Mutating a minibinder against a DUF1579 domain-containing protein

The target is a DUF1579 domain-containing protein from a Planctomycetota bacterium.

Target sequence: MPTRLIKRFGDWLGTWRGTCEFSDGRAGLMQFRLTSVFNGEAIQVDTASYIPESGAPMTRGSGFFSLDRQGRVVNNIYADYLGFAVLVETPDDPEVLSLEGGLPGNMTLTVTMSVANDLMTLSSRVGEGYKSAPGRPRTYTQMKRVGPIQRPKGDAP

Starting binder sequence: MKKFKYYVNYFKEDDDDEGEVKVYVKKFDDLEEAKKYKDELDEKIKNDPDSDGWVQLYVKEIKE

Co-folded model of the target and the binder:
Amino acid sequence: MPTRLIKRFGDWLGTWRGTCEFSDGRAGLMQFRLTSVFNGEAIQVDTASYIPESGAPMTRGSGFFSLDRQGRVVNNIYADYLGFAVLVETPDDPEVLSLEGGLPGNMTLTVTMSVANDLMTLSSRVGEGYKSAPGRPRTYTQMKRVGPIQRPKGDAP
Amino acid sequence: MKKFKYYVNYFKEDDDDEGEVKVYVKKFDDLEEAKKYKDELDEKIKNDPDSDGWVQLYVKEIKE
Repeated sequence: MPTRLIKRFGDWLGTWRGTCEFSDGRAGLMQFRLTSVFNGEAIQVDTASYIPESGAPMTRGSGFFSLDRQGRVVNNIYADYLGFAVLVETPDDPEVLSLEGGLPGNMTLTVTMSVANDLMTLSSRVGEGYKSAPGRPRTYTQMKRVGPIQRPKGDAP
Repeated sequence: MKKFKYYVNYFKEDDDDEGEVKVYVKKFDDLEEAKKYKDELDEKIKNDPDSDGWVQLYVKEIKE
């Protein structure tokens, strides 16, 4: 039987490629790779972005989705544009993964992710300190699943 | 008068370095040429059962 994490996010596994728009008007080409690890107890998330005009690398990130003891998603991530961050699921729409966590400088990062019809949509917002006011938009990313997905050999089930 | 540049971005998995991607970019001054090139790449990717490539057309407005 799949784990609770894989029951919820199994359709998210695979490689995703697309574009990211930053709030300052820049664009990036994006790739996400989501891989089941530790027998489905975590999903490894590897990210990379590239400059659209040249194809040169921009950013890289790596991290994990897992569940805490209350069944909430925890995303531990290191990215060369953010440093180390821990995001925790906030209660919201069950069709959407909403995550929140602190950044240096008394900043809060909010991330929303969803998958529908082989389209992954991710948006992020950044705000200061207490979240009584909504954060400012930071990124908007849309990616399509790349090719026919083959389950990696040796991966559960 | 507005001017644009067009970029066709082709993601290709590196055969020698698992998980690494190379992005190839071809620049155009003409939108229809860029679209035609993108369509040709899309067709090649669809016809290759081992391909996991991806192609994007990126449009940038040139100021000045």

All the structures and binding outcomes here are computational predictions, not experimental measurements.

1. K27M with Y58W weakened the modelled interaction, so the starting design remained the running best. Binder K27, on strand 2, had no regular target contact, while Y58 on strand 3 lay against target A27, P52 and E53. The variant could not be placed confidently on the target. Tryptophan may have been too bulky there, though the two mutations were not separated.

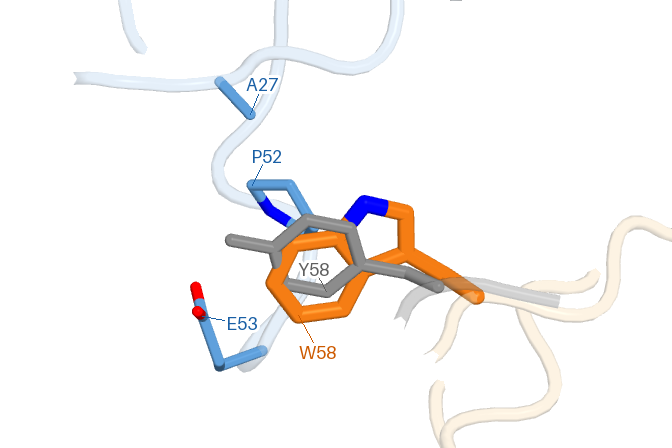
Y58W beside target A27, P52 and E53, with the old side chain gray, the new one orange and target residues blue. Throughout, dashed lines are the polar contacts of just the one model drawn; the description keeps to bonds found in a majority of the models.

2. Y7H with E13L was predicted to be very harmful and was dropped. On binder strand 1, Y7 had rested against target E53, and E13 had formed a salt bridge with target R33. No reliable pose emerged. Histidine offers a smaller ring and leucine cannot pair with a charge, so either could have contributed.

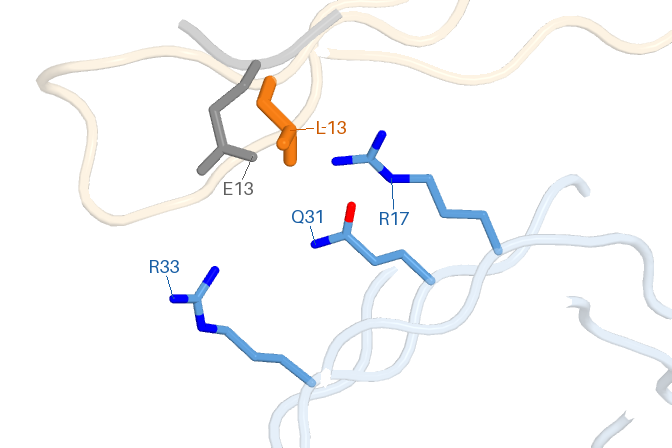
E13L laid onto the earlier design's pose, near target R17, Q31 and R33.

3. With V25T, the modelled interaction got stronger, and this variant became the running best. Binder V25, on strand 2, had touched E53 and S54 in a target loop. Threonine kept the S54 contact and hydrogen-bonded to the backbone of target S54 and G55, while binder Q56 picked up target L29. A side chain of valine's shape with a hydroxyl probably suited this polar loop better.

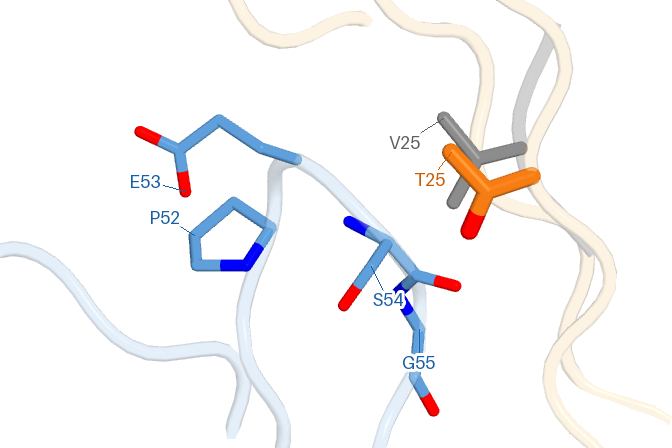
V25T beside target P52, E53, S54 and G55.

4. D48H with G53N was predicted to be harmful and was not kept. Both sat in a binder loop. Position 48 had no lasting target contact with either residue, and position 53 only grazed target R17 before and after. Binder Q56 lost its contact with target T19, but the contacts at the mutated sites did not explain the result.

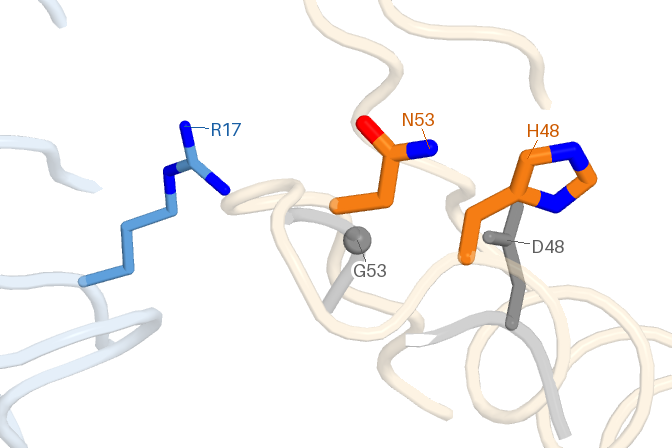
G53N and D48H, with target R17.

5. E18P with D52N strengthened the modelled interaction, giving a new running best. Binder loop residue 18 went from no steady contact to brushing target R33, and N52 kept the backbone hydrogen bond that D52 had made to target R17. Binder E13 gained a salt bridge to R17, and V21 regained contact with target Y50. Proline may have stiffened its loop, or removing the charge at 52 may have freed R17 for E13, but neither mutation was tested alone.

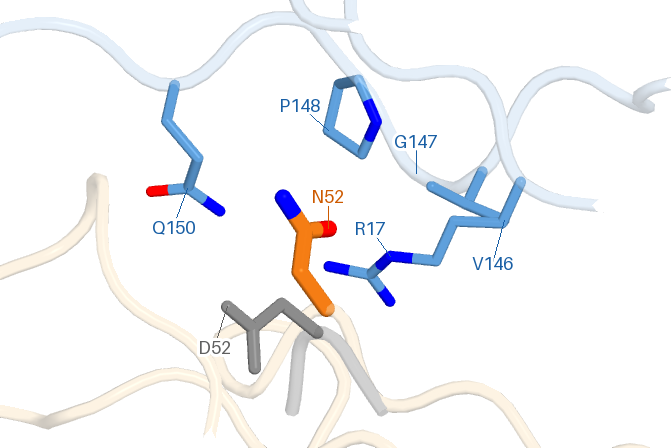
D52N near target R17, V146, G147, P148 and Q150.

6. Y58F made the modelled interaction much weaker and was discarded. The binder's tyrosine had packed against target A27, P52 and E53, whereas phenylalanine left the pose uncertain. Only the hydroxyl was removed, which suggests that an aromatic ring alone was not enough, although no hydrogen bond had been seen that would explain it.

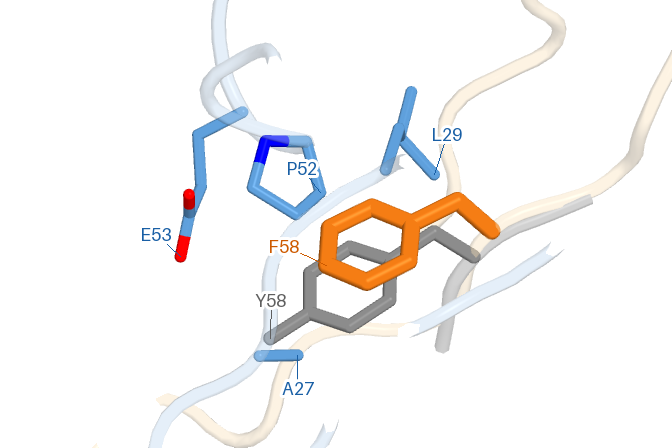
Y58F laid onto the earlier design's pose, near target A27, L29, P52 and E53.

7. V21I was predicted to be very harmful, leaving the running best unchanged. Binder V21, on strand 2, had sat against the ring of target Y50. With isoleucine, the model found no convincing placement. The mutation added just one carbon, so there was probably little spare room.

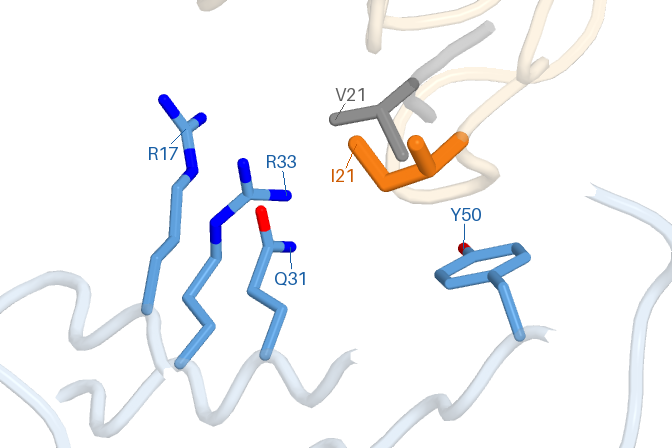
V21I near target R17, Q31, R33 and Y50.

8. With E13D and V21L, the modelled interaction got much weaker, and neither was kept. Binder E13 had bridged to target R17 and R33, and V21 had met target Y50, but this variant had no dependable pose. Aspartate keeps the charge with less reach, and leucine may have crowded the site as isoleucine seemed to. Their shares of the loss were unknown.

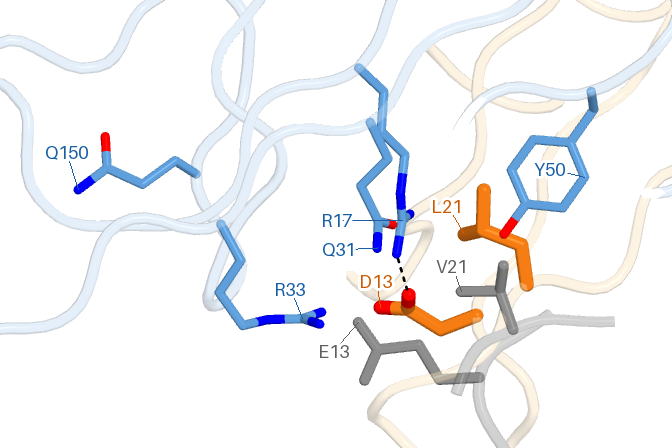
V21L and E13D near target R17, Q31, R33, Y50 and Q150.

9. Y7A with V23A was predicted to do considerable harm and was set aside. Binder Y7 had covered target E53, and V23 on strand 2 had fitted against target Y50 and G55. The variant did not dock with confidence. Two alanines probably left too little packing surface, and alanine is also less suited to a strand than either original residue.

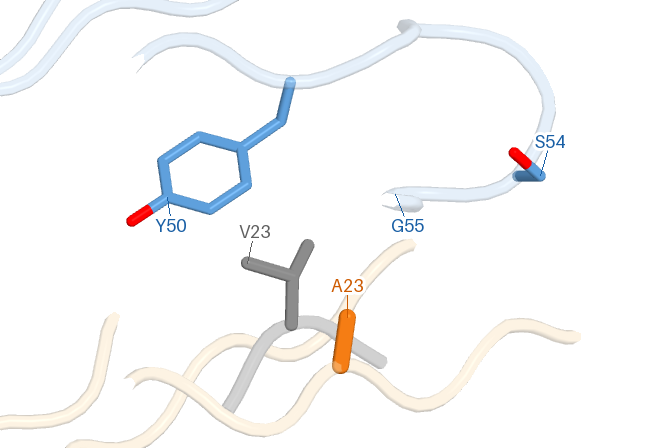
V23A beside target Y50, S54 and G55.

10. Y7F with Q56M weakened the modelled interaction, so the running best stood. Binder F7 still lay against target E53. On strand 3, M56 touched target G18, T19 and L29, where glutamine had touched only L29. The broader packing did not pay off, perhaps because both mutations removed hydrogen-bonding groups near polar parts of the target.

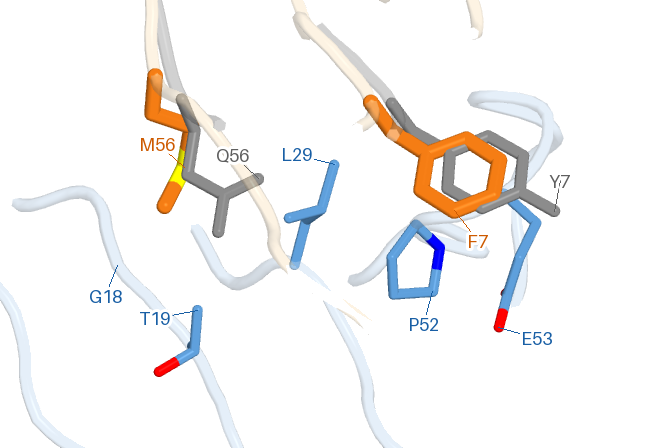
Q56M and Y7F near target G18, T19, L29, P52 and E53.

11. G53N with W54S was predicted to be helpful, and this variant took over as the running best. Binder W54, on strand 3, had leaned on target R17, G18 and V146. Serine kept V146 and hydrogen-bonded to R17, while binder N53 only skimmed those two. Binder Q56 traded target L29 for packing and a hydrogen bond at the G18 backbone, and binder T25 exchanged its backbone hydrogen bonds for contact with target E53. Removing the large ring may have let Q56 reach G18. G53N had also appeared in the weaker variant 4, which hints at W54S as the cause without isolating it.

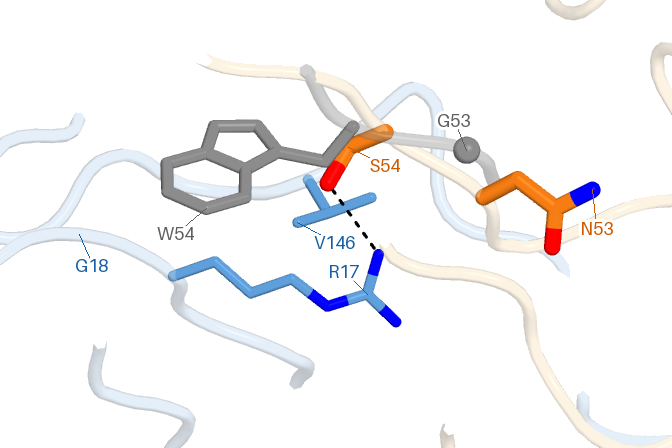
W54S and G53N beside target R17, G18 and V146.

12. Y7P with E20D left the modelled interaction much weaker and was rejected. Binder P7 touched target P52 as well as E53, but proline lacks the backbone NH that strand pairing uses and may have distorted strand 1. Binder loop residue E20 had formed a salt bridge with target R60, which the shorter aspartate did not keep. Binder K60 also lost its salt bridge to target E53, and T25 shifted from E53 to a hydrogen bond with the target's G55 backbone.

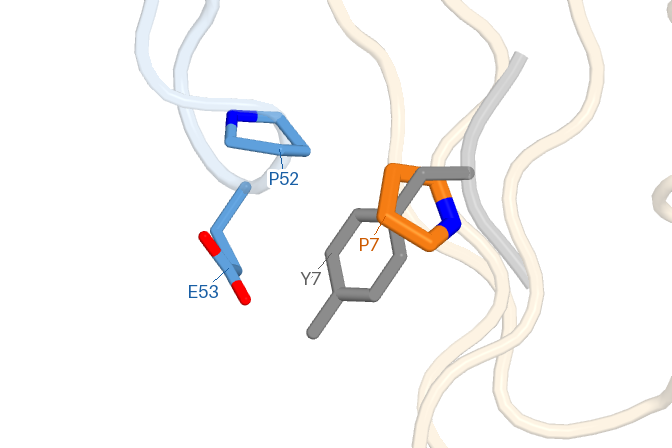
Y7P beside target P52 and E53.

13. D17R was predicted to be harmless but no real help, so it was not carried forward. This binder loop position had no regular target contact as aspartate or arginine, which probably explains why reversing the charge mattered so little.

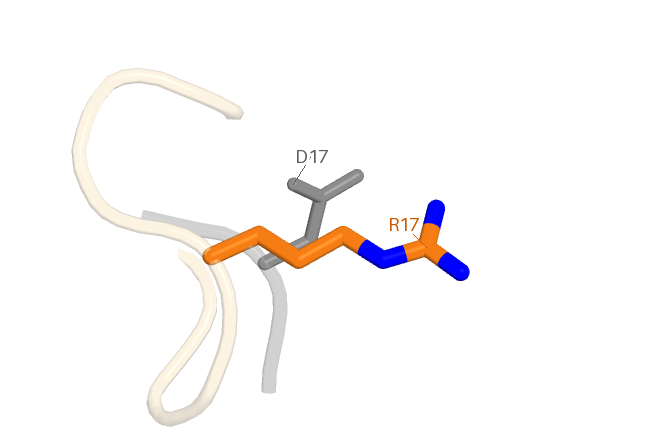
D17R, with no target residue close enough to be drawn.

14. N9M with N53V weakened the modelled interaction sharply, and the running best stayed. Binder N9, on strand 1, had packed against target L29 and hydrogen-bonded to the backbone of target P52. Binder N53 had made only glancing contact with target R17 and V146. The variant's pose was unresolved. Methionine cannot reproduce the amide's hydrogen bond, and valine may have strained a loop position that had held glycine and asparagine.

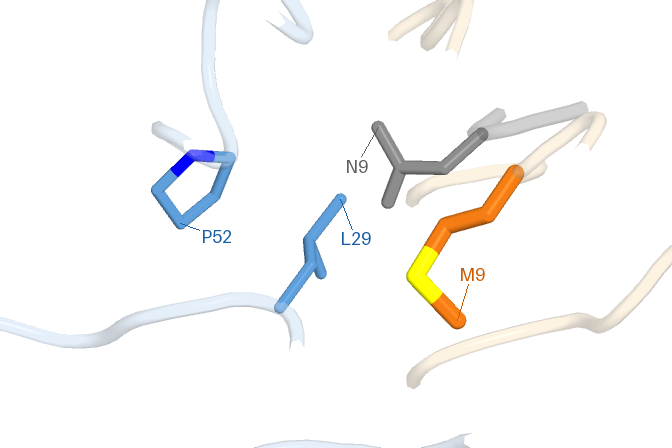
N9M beside target L29 and P52.

15. E13W was predicted to be very harmful and was not adopted. By then binder E13 only brushed target R33, and tryptophan did the same. Elsewhere, binder N9 lost its hydrogen bond to target P52, binder Q56 lost its bond to target G18, and binder S54 left target V146. New hydrogen bonds from binder V21 to target Y50, and from binder T25 to target S54 and G55, did not compensate. The bulky, uncharged ring may have shifted the whole binder.

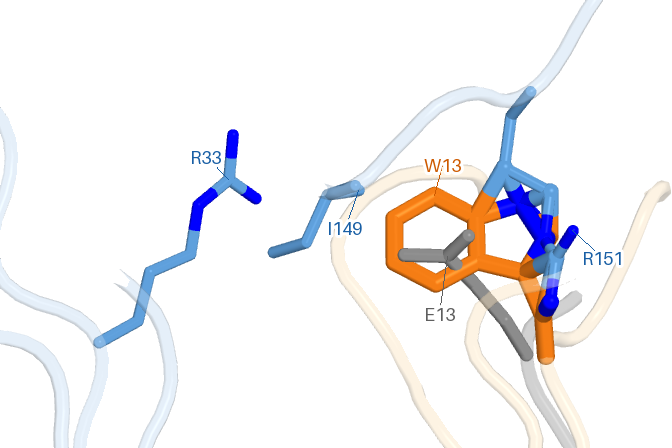
E13W near target R33, I149 and R151.

16. With T25S and Q56Y, the modelled interaction was about unchanged, and the running best was retained. Binder T25 had packed against target E53 and S54. Serine kept S54 and hydrogen-bonded to the backbone of target P52 and E53. Binder Y56 gave up glutamine's hydrogen bonds to target G18 and T19 and lay against target R17 instead, while binder S54 lost target V146. The gains and losses may have cancelled.

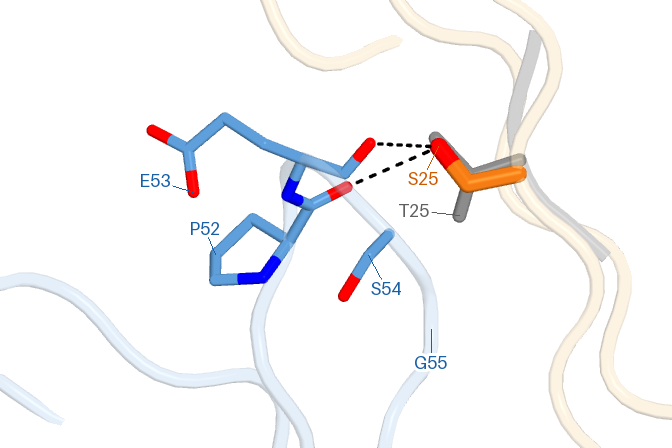
T25S beside target P52, E53, S54 and G55.

The best design overall was variant 11, which carried E18P, V25T, D52N, G53N and W54S. It had a confidently modelled interface and was predicted to bind far better than the start.

Final binder sequence: MKKFKYYVNYFKEDDDDPGEVKVYTKKFDDLEEAKKYKDELDEKIKNDPDSNNSVQLYVKEIKE

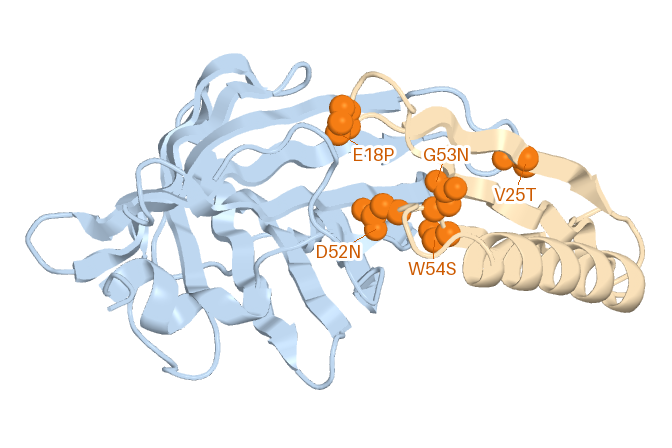
The final complex, with the target pale blue, the binder pale orange and the side chains that differ from the start as orange spheres.

The predictions favored close-fitting binder side chains around target Y50 and L29: valines at 21 and 23, and F11, which was never varied. Along the target's P52–G55 loop, they favored binder Y7, N9 and Y58, plus a small hydroxyl-bearing residue at 25. Near target R17, G18 and T19, the preferred set was polar, with binder N52, S54 and Q56, although tyrosine at 56 was tolerated alongside T25S. Binder E20 and K60 supplied salt bridges to target R60 and E53, and glutamate remained the best choice tried at 13.

The clearest things to avoid, each predicted to be very harmful on its own, were isoleucine at binder position 21, phenylalanine at 58 and tryptophan at 13. Paired mutations also argued, less directly, against replacing Y7, shrinking V23, shortening E20 or making N9 hydrophobic.